# Reading a charged helical surface: a nanobody against FliT

The target is the flagellar protein FliT from Paenibacillus, and the binder is a nanobody, a single antibody domain that makes contact mainly through three loops, CDR1, CDR2 and CDR3. Structures and outcomes alike are computed, so the rankings below are predictions, not measured affinities, and whether any of these designs really binds is unknown.

Target sequence: MANPVSELLELTERMAEEAENATVEQVDRYMERRRQLFDVMERMDPAERLALLAGFPGQSFQQWESVIEQAMARFKEEAQDKLLRFRRAKQQRTGYDVSAMDTNSFFFDRKK

Starting binder sequence: DVQLVESGGGLVQPGGSLRLSCAASGDISSFSIVGWYRQAPGKQRELVATIPRRGLTNYADSVKGRFTISRDNAKNTVYLQMNSLRPEDTAVYYCNALQYYDYEPTGDYWGQGTLVTVSS

The predicted pose of the binder on its target:
Amino acid sequence: MANPVSELLELTERMAEEAENATVEQVDRYMERRRQLFDVMERMDPAERLALLAGFPGQSFQQWESVIEQAMARFKEEAQDKLLRFRRAKQQRTGYDVSAMDTNSFFFDRKK
Amino acid sequence: DVQLVESGGGLVQPGGSLRLSCAASGDISSFSIVGWYRQAPGKQRELVATIPRRGLTNYADSVKGRFTISRDNAKNTVYLQMNSLRPEDTAVYYCNALQYYDYEPTGDYWGQGTLVTVSS
Repeated sequence: MANPVSELLELTERMAEEAENATVEQVDRYMERRRQLFDVMERMDPAERLALLAGFPGQSFQQWESVIEQAMARFKEEAQDKLLRFRRAKQQRTGYDVSAMDTNSFFFDRKK
Repeated sequence: DVQLVESGGGLVQPGGSLRLSCAASGDISSFSIVGWYRQAPGKQRELVATIPRRGLTNYADSVKGRFTISRDNAKNTVYLQMNSLRPEDTAVYYCNALQYYDYEPTGDYWGQGTLVTVSS
């Protein structure tokens, strides 16, 4: 592995730049590579790790991660919306009970 | 297939300067990270400097302030300007290029190396 800190910085900046238009698959691949890079850094000699982290742009990195988190929250909202639509469509198909009836006031189509 | 060719090594006196070049057969701007590494006899290969496609260059502490990495996309070349050279900078210097496609690593290319000897 060449330089896990440089890879992490490059990939994180790129994901932040592309996050608004990224697919779920791209985000998943970024997250897996990010995990692998942290694993590499954890296993390396502490002195070597410290040397590679010298001058680490902490503020920029945090900002990039914030942008990525915001994009992930949007994906979560979209997935929740689809799930709600699916549940409503399923209820409508199996919930014909609204039309299955006794003639009480619940079936108000008859009142009009 | 990507090929990386280093050049610019040689014998130089302490305090001298050299500029190394890494020429790529493919478009160097397509690589996510290009870097210089060195290996002295009996030692592990170590990072010298990296330059990502965007973002910050990174340098080993031992070379900060003395070495500068840069890229010229028009010439498809990455450079390492080495100033104030010391005997401990003596090593074979290697160019490395990392390629990603859609956040997957797809290439890790190395050149054959160029020898730098710093000796009086």

Numbering runs sequentially along each chain, not by an antibody scheme.

The site poses a problem of mixed chemistry. Its helices present acidic residues (Glu7, Glu10, Glu17, Glu18) beside basic ones (Arg14, Arg29), with small nonpolar patches such as Leu11 and Pro57 between them. A binder must answer each charge with a suitable partner and still bury some greasy surface. In the starting model, CDR1 and CDR2 lie mostly over the glutamates, while CDR3 reaches both Glu7 and the arginines. Each variant below is compared with the reference, the best design so far.

## 1. Arginine 54 to lysine

This CDR2 substitution is predicted to be tolerated, ranking level with the reference, which stays as it was. Arg54 rests against the target's Glu17 and forms a salt bridge with it. Lys54 keeps the contact but not the modelled salt bridge. Both side chains are positively charged, which plausibly suits an acidic neighbor either way.

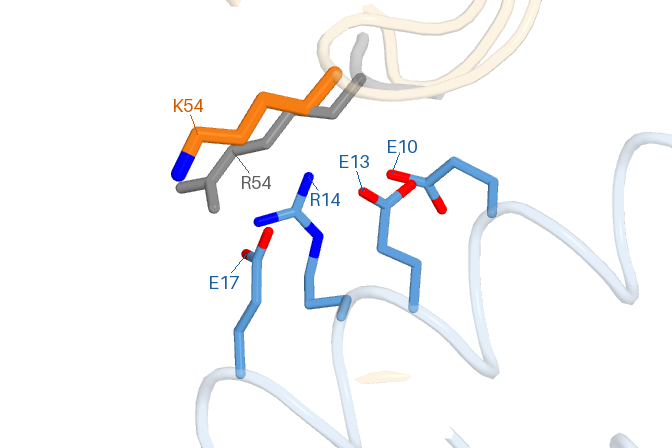
Close-up of arginine 54 to lysine, with the old side chain in gray, the new one in orange and the target's Glu10, Glu13, Arg14 and Glu17 in blue. These views use one predicted model apiece and draw its polar contacts as dashes; some don't hold up in repeat predictions, and the text doesn't count them.

## 2. Serine 32 to glycine, aspartate 102 to tryptophan

The pair is predicted to be damaging, and the reference is retained. In CDR1, Ser32 sits against the target's Glu10. In CDR3, Asp102 hydrogen-bonds to Gln26 and forms a salt bridge with Arg29, which its backbone also hydrogen-bonds. The new side chains have no reliable modelled placement. Tryptophan cannot supply the lost negative charge, a likely contributor, though the two effects are not separated.

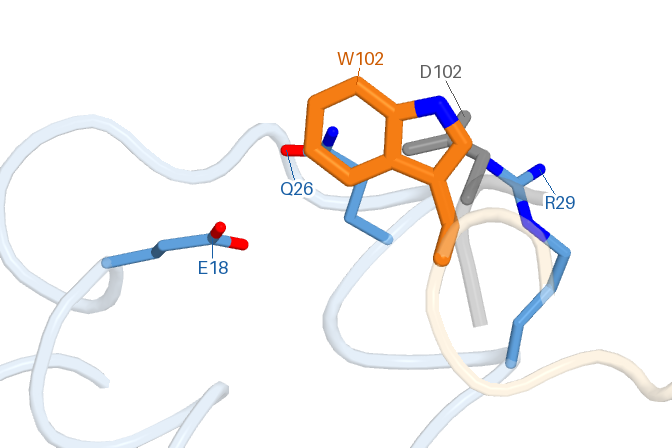
Close-up of aspartate 102 to tryptophan, laid onto the earlier design's pose, with the target's Glu18, Gln26 and Arg29.

## 3. Serine 32 to alanine, leucine 98 to arginine

Together these make a poorer predicted binder, so neither is kept. Ser32 touches the target's Glu10, and Leu98, in CDR3, lies against Glu7. Arginine might be expected to welcome a glutamate, yet the ranking falls. The model gives no trustworthy view of the new contacts, so the cause remains open.

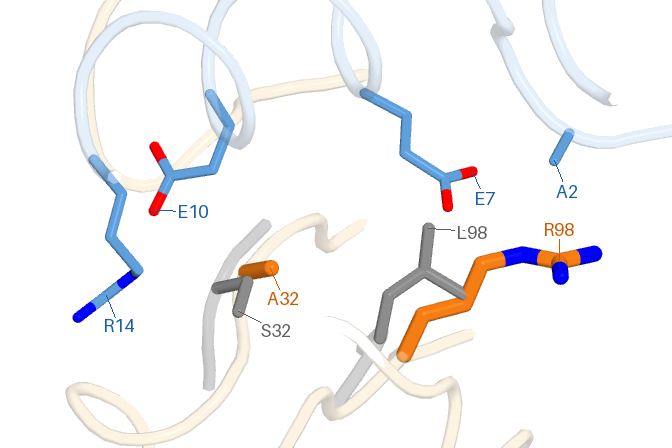
Close-up of leucine 98 to arginine and serine 32 to alanine, with the target's Ala2, Glu7, Glu10 and Arg14.

## 4. Arginine 54 to glycine, asparagine 58 to arginine

This CDR2 pair is predicted to be tolerated, with no clear change in rank; the reference stands. Arg54 gives up its salt bridge with the target's Glu17, and Gly54 only grazes Met31 and Arg34. Asn58 lightly touches Asn3, Leu52 and Ala54 of the target, whereas Arg58 lies against Glu69 and Ala73. The binder is modelled in a different pose, so the similar rank does not show that either substitution suits the original one.

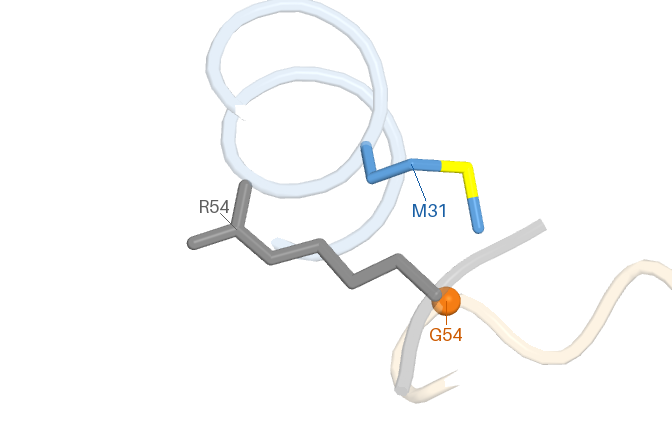
Close-up of arginine 54 to glycine, with the old binder laid onto the new pose and the target's Met31 drawn.

## 5. Asparagine 96 to tryptophan, glutamate 104 to tryptophan

Placing two tryptophans in CDR3 is predicted to be damaging, and the reference is unchanged. Asn96 makes slight contact with the target's Ala2, while Glu104 rests on Arg29. The replacements cannot be placed dependably. Losing a negative charge beside an arginine may contribute, but the pair does not reveal which tryptophan matters more.

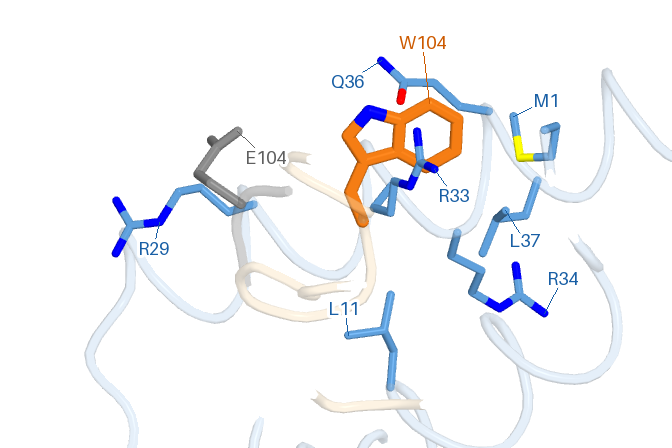
Close-up of glutamate 104 to tryptophan, laid onto the earlier design's pose, with the target's Met1, Leu11, Arg29, Arg33, Arg34, Gln36 and Leu37.

## 6. Threonine 50 to aspartate

On its own, this CDR2 substitution yields a poorer predicted binder; threonine remains. Thr50 has only light contact with the target's Asn3 and Ser6. No dependable position emerges for Asp50. A likely reason for the drop is the added negative charge at a site already rich in glutamates.

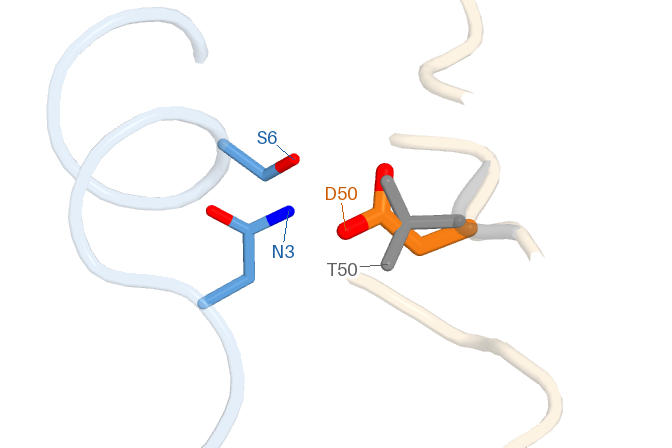
Close-up of threonine 50 to aspartate, laid onto the earlier design's pose, with the target's Asn3 and Ser6.

## 7. Serine 32 to valine, isoleucine 33 to lysine

These neighboring CDR1 substitutions are predicted to be damaging together, and the reference is kept. Ser32 meets the target's Glu10; Ile33 is in contact with Ser6, Glu7 and Glu10. Lysine would bring a positive charge toward two glutamates, but that apparent match does not rescue the pair. With the new arrangement uncertain, the contacts do not explain why.

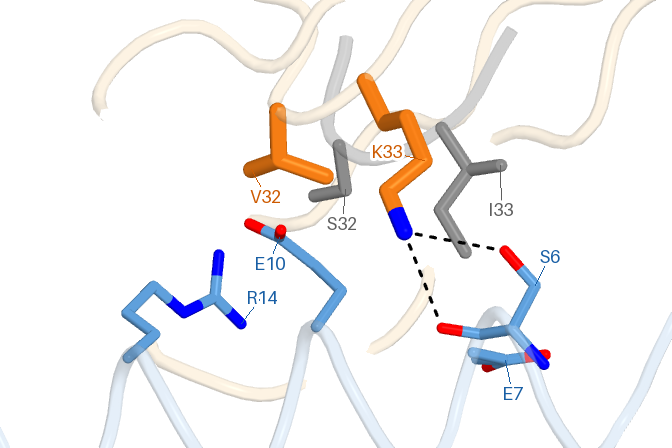
Close-up of isoleucine 33 to lysine and serine 32 to valine, with the target's Ser6, Glu7, Glu10 and Arg14.

## 8. Leucine 98 to arginine, aspartate 102 to serine

This CDR3 pair is predicted to be strongly damaging, and neither substitution is carried forward. Leu98 covers part of the target's Glu7, while Asp102 engages Gln26 and Arg29. Serine is polar but uncharged, so it cannot replace the salt bridge with Arg29. That probably adds to the loss, although arginine 98 may share the blame.

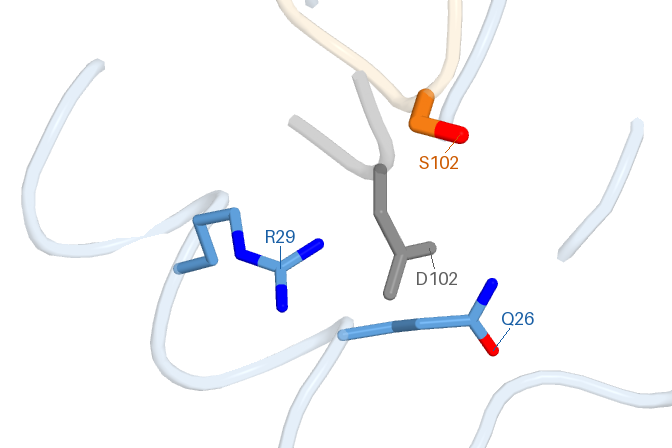
Close-up of aspartate 102 to serine, with the target's Gln26 and Arg29.

## 9. Leucine 98 to phenylalanine

Tested alone, phenylalanine is a poorer predicted binder than leucine, which is kept. Leu98 contacts the target's Glu7. Phenylalanine is also nonpolar but larger, so size may be the difficulty; its modelled position is too uncertain to confirm this.

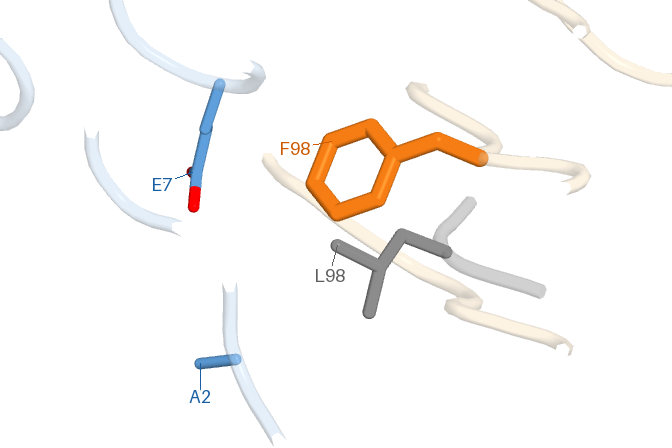
Close-up of leucine 98 to phenylalanine, with the target's Ala2 and Glu7.

## 10. Serine 32 to lysine, tyrosine 100 to histidine

The combination is a far poorer predicted binder, and the reference holds. Ser32 contacts the target's Glu10. Tyr100, in CDR3, hydrogen-bonds to Glu7 and also covers Leu11. Histidine is a smaller aromatic side chain and may cover less of this surface, but the simultaneous change to lysine prevents a firm assignment.

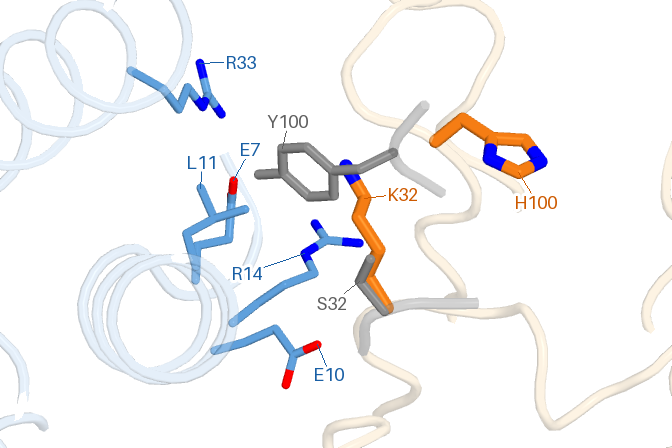
Close-up of serine 32 to lysine and tyrosine 100 to histidine, laid onto the earlier design's pose, with the target's Glu7, Glu10, Leu11, Arg14 and Arg33.

## 11. Arginine 53 to histidine

This CDR2 substitution is predicted to be tolerated, leaving the rank essentially level and the reference in place. Arg53 sits near the target's Arg14, a like-charge pairing. His53 makes only slight contact with Glu10. Relieving the repulsion might help a little, but the new side chain gains little in exchange.

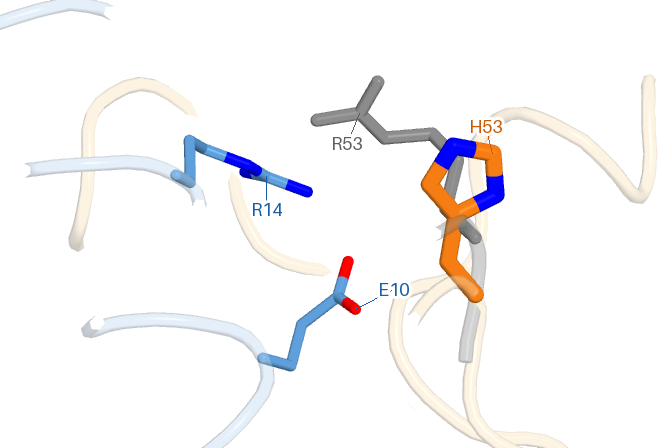
Close-up of arginine 53 to histidine, with the target's Glu10 and Arg14.

## 12. Proline 52 to leucine

This single CDR2 substitution is predicted to be highly advantageous, and the design carrying it becomes the reference. Pro52 contacts the target's Glu10; the binder's Leu52 keeps that contact and adds Leu9. The pose shifts too. Binder Leu47 now meets the target's own Leu52, Trp110 meets Ala2, and Glu104 forms a salt bridge with Arg29. The extra nonpolar contact is a plausible source of the gain, alongside these wider changes.

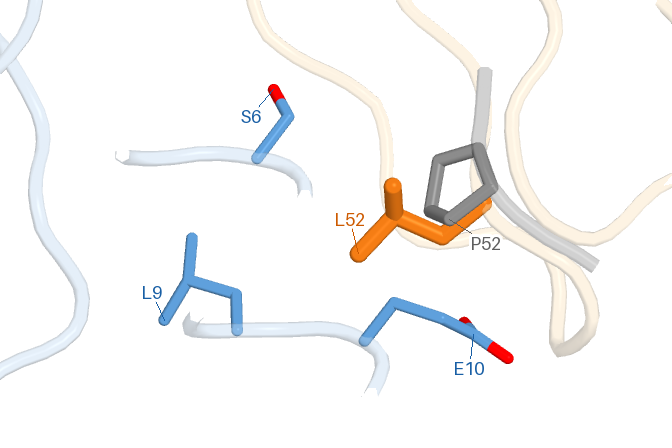
Close-up of proline 52 to leucine, with the target's Ser6, Leu9 and Glu10.

## 13. Serine 32 to glycine, tyrosine 100 to phenylalanine

Against the Leu52 reference, this pair is predicted to be severely damaging and is not adopted. Tyr100 hydrogen-bonds to the target's Glu7 and contacts Leu11; Ser32 contacts Glu10. Phenylalanine retains the aromatic ring but lacks the hydroxyl group, so the lost polar interaction is a reasonable suspect. Glycine 32 could also contribute.

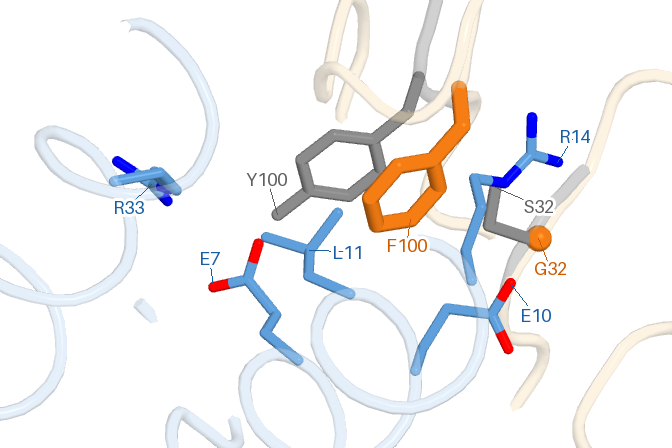
Close-up of tyrosine 100 to phenylalanine and serine 32 to glycine, laid onto the earlier design's pose, with the target's Glu7, Glu10, Leu11, Arg14 and Arg33.

## 14. Asparagine 58 to arginine

Here arginine 58 is tested alone, and it makes a far poorer predicted binder; asparagine stays. Asn58 lightly touches the target's Leu52 and Ala54. A long, charged side chain probably suits these nonpolar neighbors badly. The level result in variant 4 came with a different pose, where Arg58 met other residues.

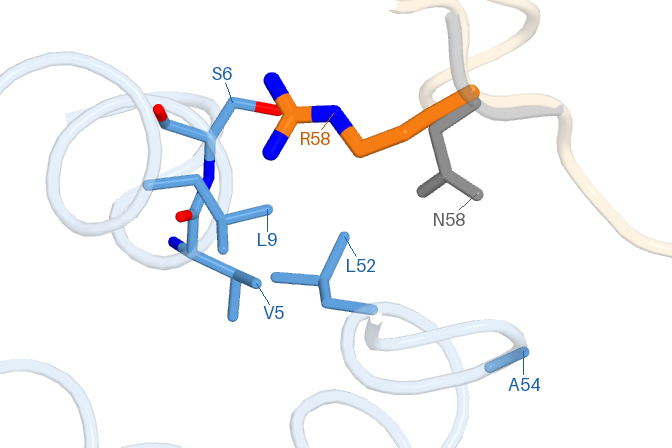
Close-up of asparagine 58 to arginine, laid onto the earlier design's pose, with the target's Val5, Ser6, Leu9, Leu52 and Ala54.

## 15. Tyrosine 103 to leucine

This CDR3 substitution is predicted to be greatly damaging, so tyrosine is retained. Tyr103's side chain hydrogen-bonds to Glu18 and to the backbone of Arg14 and Met15 on the target, and it also contacts Gln26, Arg29 and Tyr30. Leucine is nonpolar and can make none of those side-chain hydrogen bonds, which likely accounts for much of the loss.

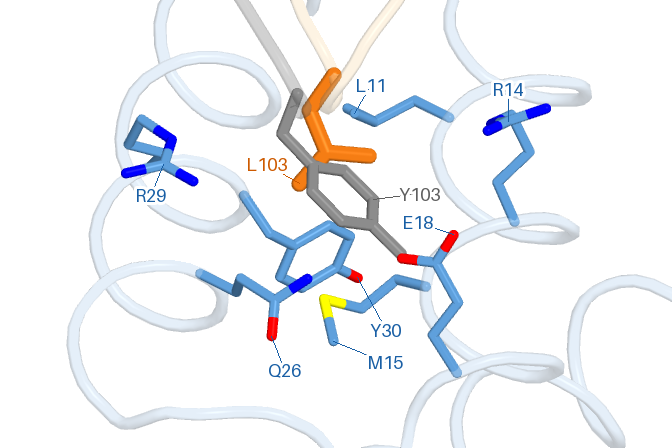
Close-up of tyrosine 103 to leucine, with the target's Leu11, Arg14, Met15, Glu18, Gln26, Arg29 and Tyr30.

## 16. Isoleucine 33 to tyrosine

Tyrosine 33 gives a far poorer predicted binder, and isoleucine is kept. Ile33 nestles against the target's Ser6, Glu7 and Glu10, whereas Tyr33 meets Lys76 in a shifted pose. Contacts from Ser32 to Glu10 and Tyr37 to Ala2 disappear, as does the Thr50 hydrogen bond to Ser6. The larger, more polar side chain may not fit the original spot.

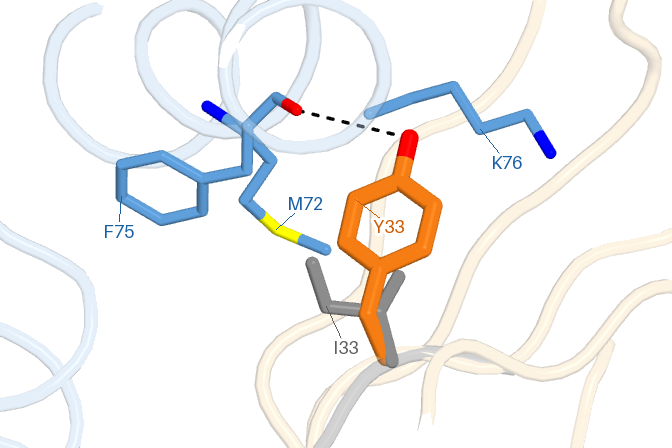
Close-up of isoleucine 33 to tyrosine, with the old binder laid onto the new pose and the target's Met72, Phe75 and Lys76.

## 17. Arginine 54 to lysine, asparagine 58 to leucine

Together these CDR2 substitutions are predicted to be advantageous, and both join Leu52 in the new reference. Arg54 forms salt bridges with the target's Glu13 and Glu17; Lys54 still contacts both but keeps only the Glu17 salt bridge. Leu58 replaces a slight touch on Leu52 and Ala54 with contact against Leu9. Tyr100 gains a hydrogen bond to Arg33, while Thr50 loses one to Ser6 and Asp102 loses some contact with Gln26. Added nonpolar contact may help, but the pair does not divide the credit.

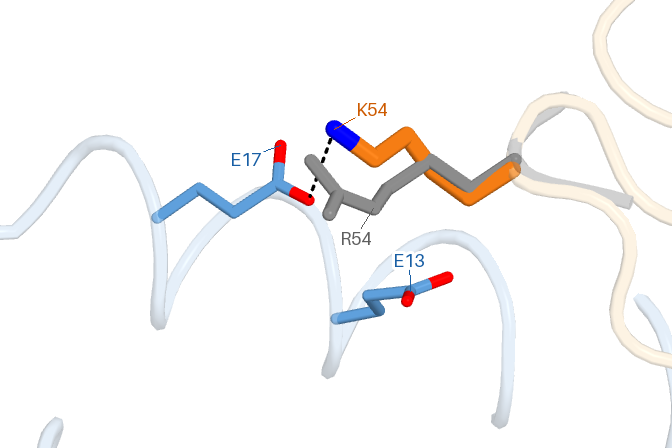
Close-up of arginine 54 to lysine, with the target's Glu13 and Glu17.

## 18. Lysine 54 to arginine

With Leu52 and Leu58 in place, restoring arginine is predicted to be strongly damaging, so Lys54 remains. Arg54 keeps the salt bridge with the target's Glu17 but loses contact with Glu13, and the pose shifts. Both side chains are positive, so charge alone cannot explain the result; arginine's greater bulk may matter in this setting.

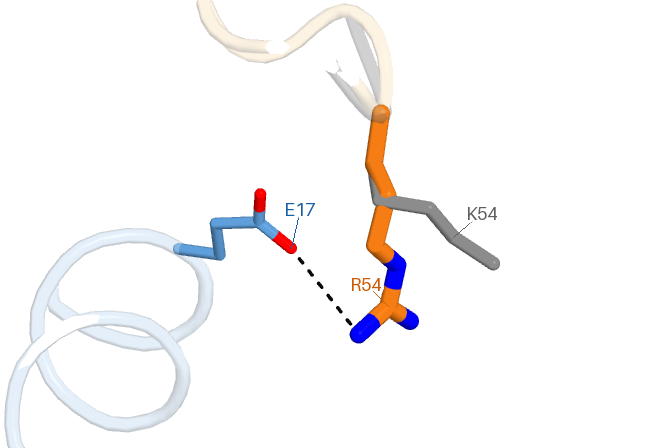
Close-up of lysine 54 to arginine, with the old binder laid onto the new pose and the target's Glu17.

## 19. Serine 32 to arginine, leucine 56 to methionine

This pair makes a far poorer predicted binder, and the reference is unchanged. Ser32 contacts the target's Glu10, while Leu56, in CDR2, lightly touches Leu9, Pro57 and Trp64. Methionine is also nonpolar, and arginine is opposite in charge to Glu10, so simple chemistry does not explain the drop. Nor can the model place either side chain securely.

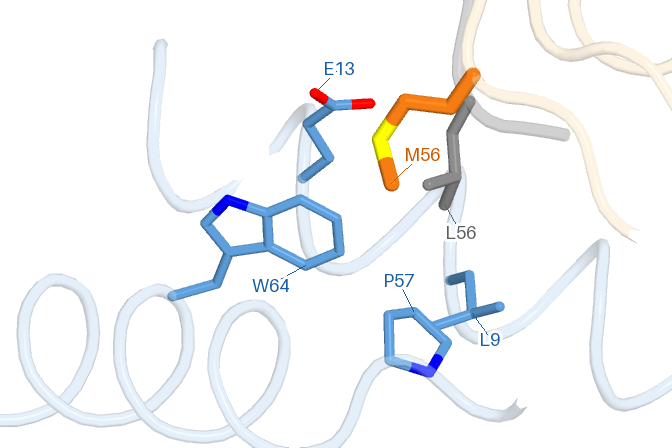
Close-up of leucine 56 to methionine, laid onto the earlier design's pose, with the target's Leu9, Glu13, Pro57 and Trp64.

## The best design

The best design overall is the one from variant 17, with Leu52, Lys54 and Leu58. It is a far better predicted binder than the starting design, and its modelled interface is confident.

Final binder sequence: DVQLVESGGGLVQPGGSLRLSCAASGDISSFSIVGWYRQAPGKQRELVATILRKGLTLYADSVKGRFTISRDNAKNTVYLQMNSLRPEDTAVYYCNALQYYDYEPTGDYWGQGTLVTVSS

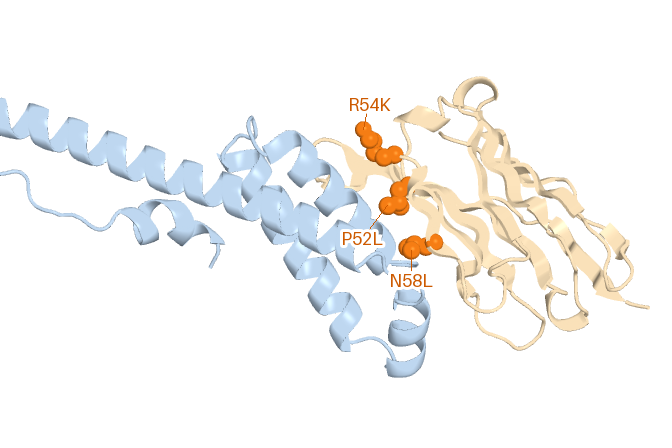
The whole final complex, with the target in pale blue, the binder in pale orange and the side chains that differ from the start as orange spheres.

## What this target wants from a binder

In CDR2, the predictions favor nonpolar side chains facing the target's Leu9. Leucine 52 has the clearest support, since it was tested alone. Leucine 58 looks promising but arrived with lysine 54, whereas arginine 58 fared badly when tested alone. Position 54 depends on its surroundings: lysine and arginine rank alike in the starting design, but lysine is strongly favored beside Leu52 and Leu58, where it faces Glu13 and Glu17. Position 53 seems more forgiving, at least of histidine.

In CDR3, the predictions favor keeping Tyr103, whose aromatic, hydrogen-bonding side chain spans several target residues. They also favor Leu98 over phenylalanine. Tyr100, facing Glu7 and Leu11, and Asp102, facing Arg29, look important too, but their replacements were always tested with another substitution. The same doubt applies to Glu104 beside Arg29.

In CDR1, Ile33 is favored over tyrosine. Ser32 is best left alone for now: every variant that changed it ranked lower, but never with that change in isolation.

The broader lesson is to match both charge and shape. The predictions disfavor an added acid at position 50, near the glutamate-rich surface, and they give no assurance that a positive charge near a glutamate will help. Modest nonpolar side chains over Leu9, a lysine near Glu13 and Glu17, and an intact CDR3 form the combination they favor most.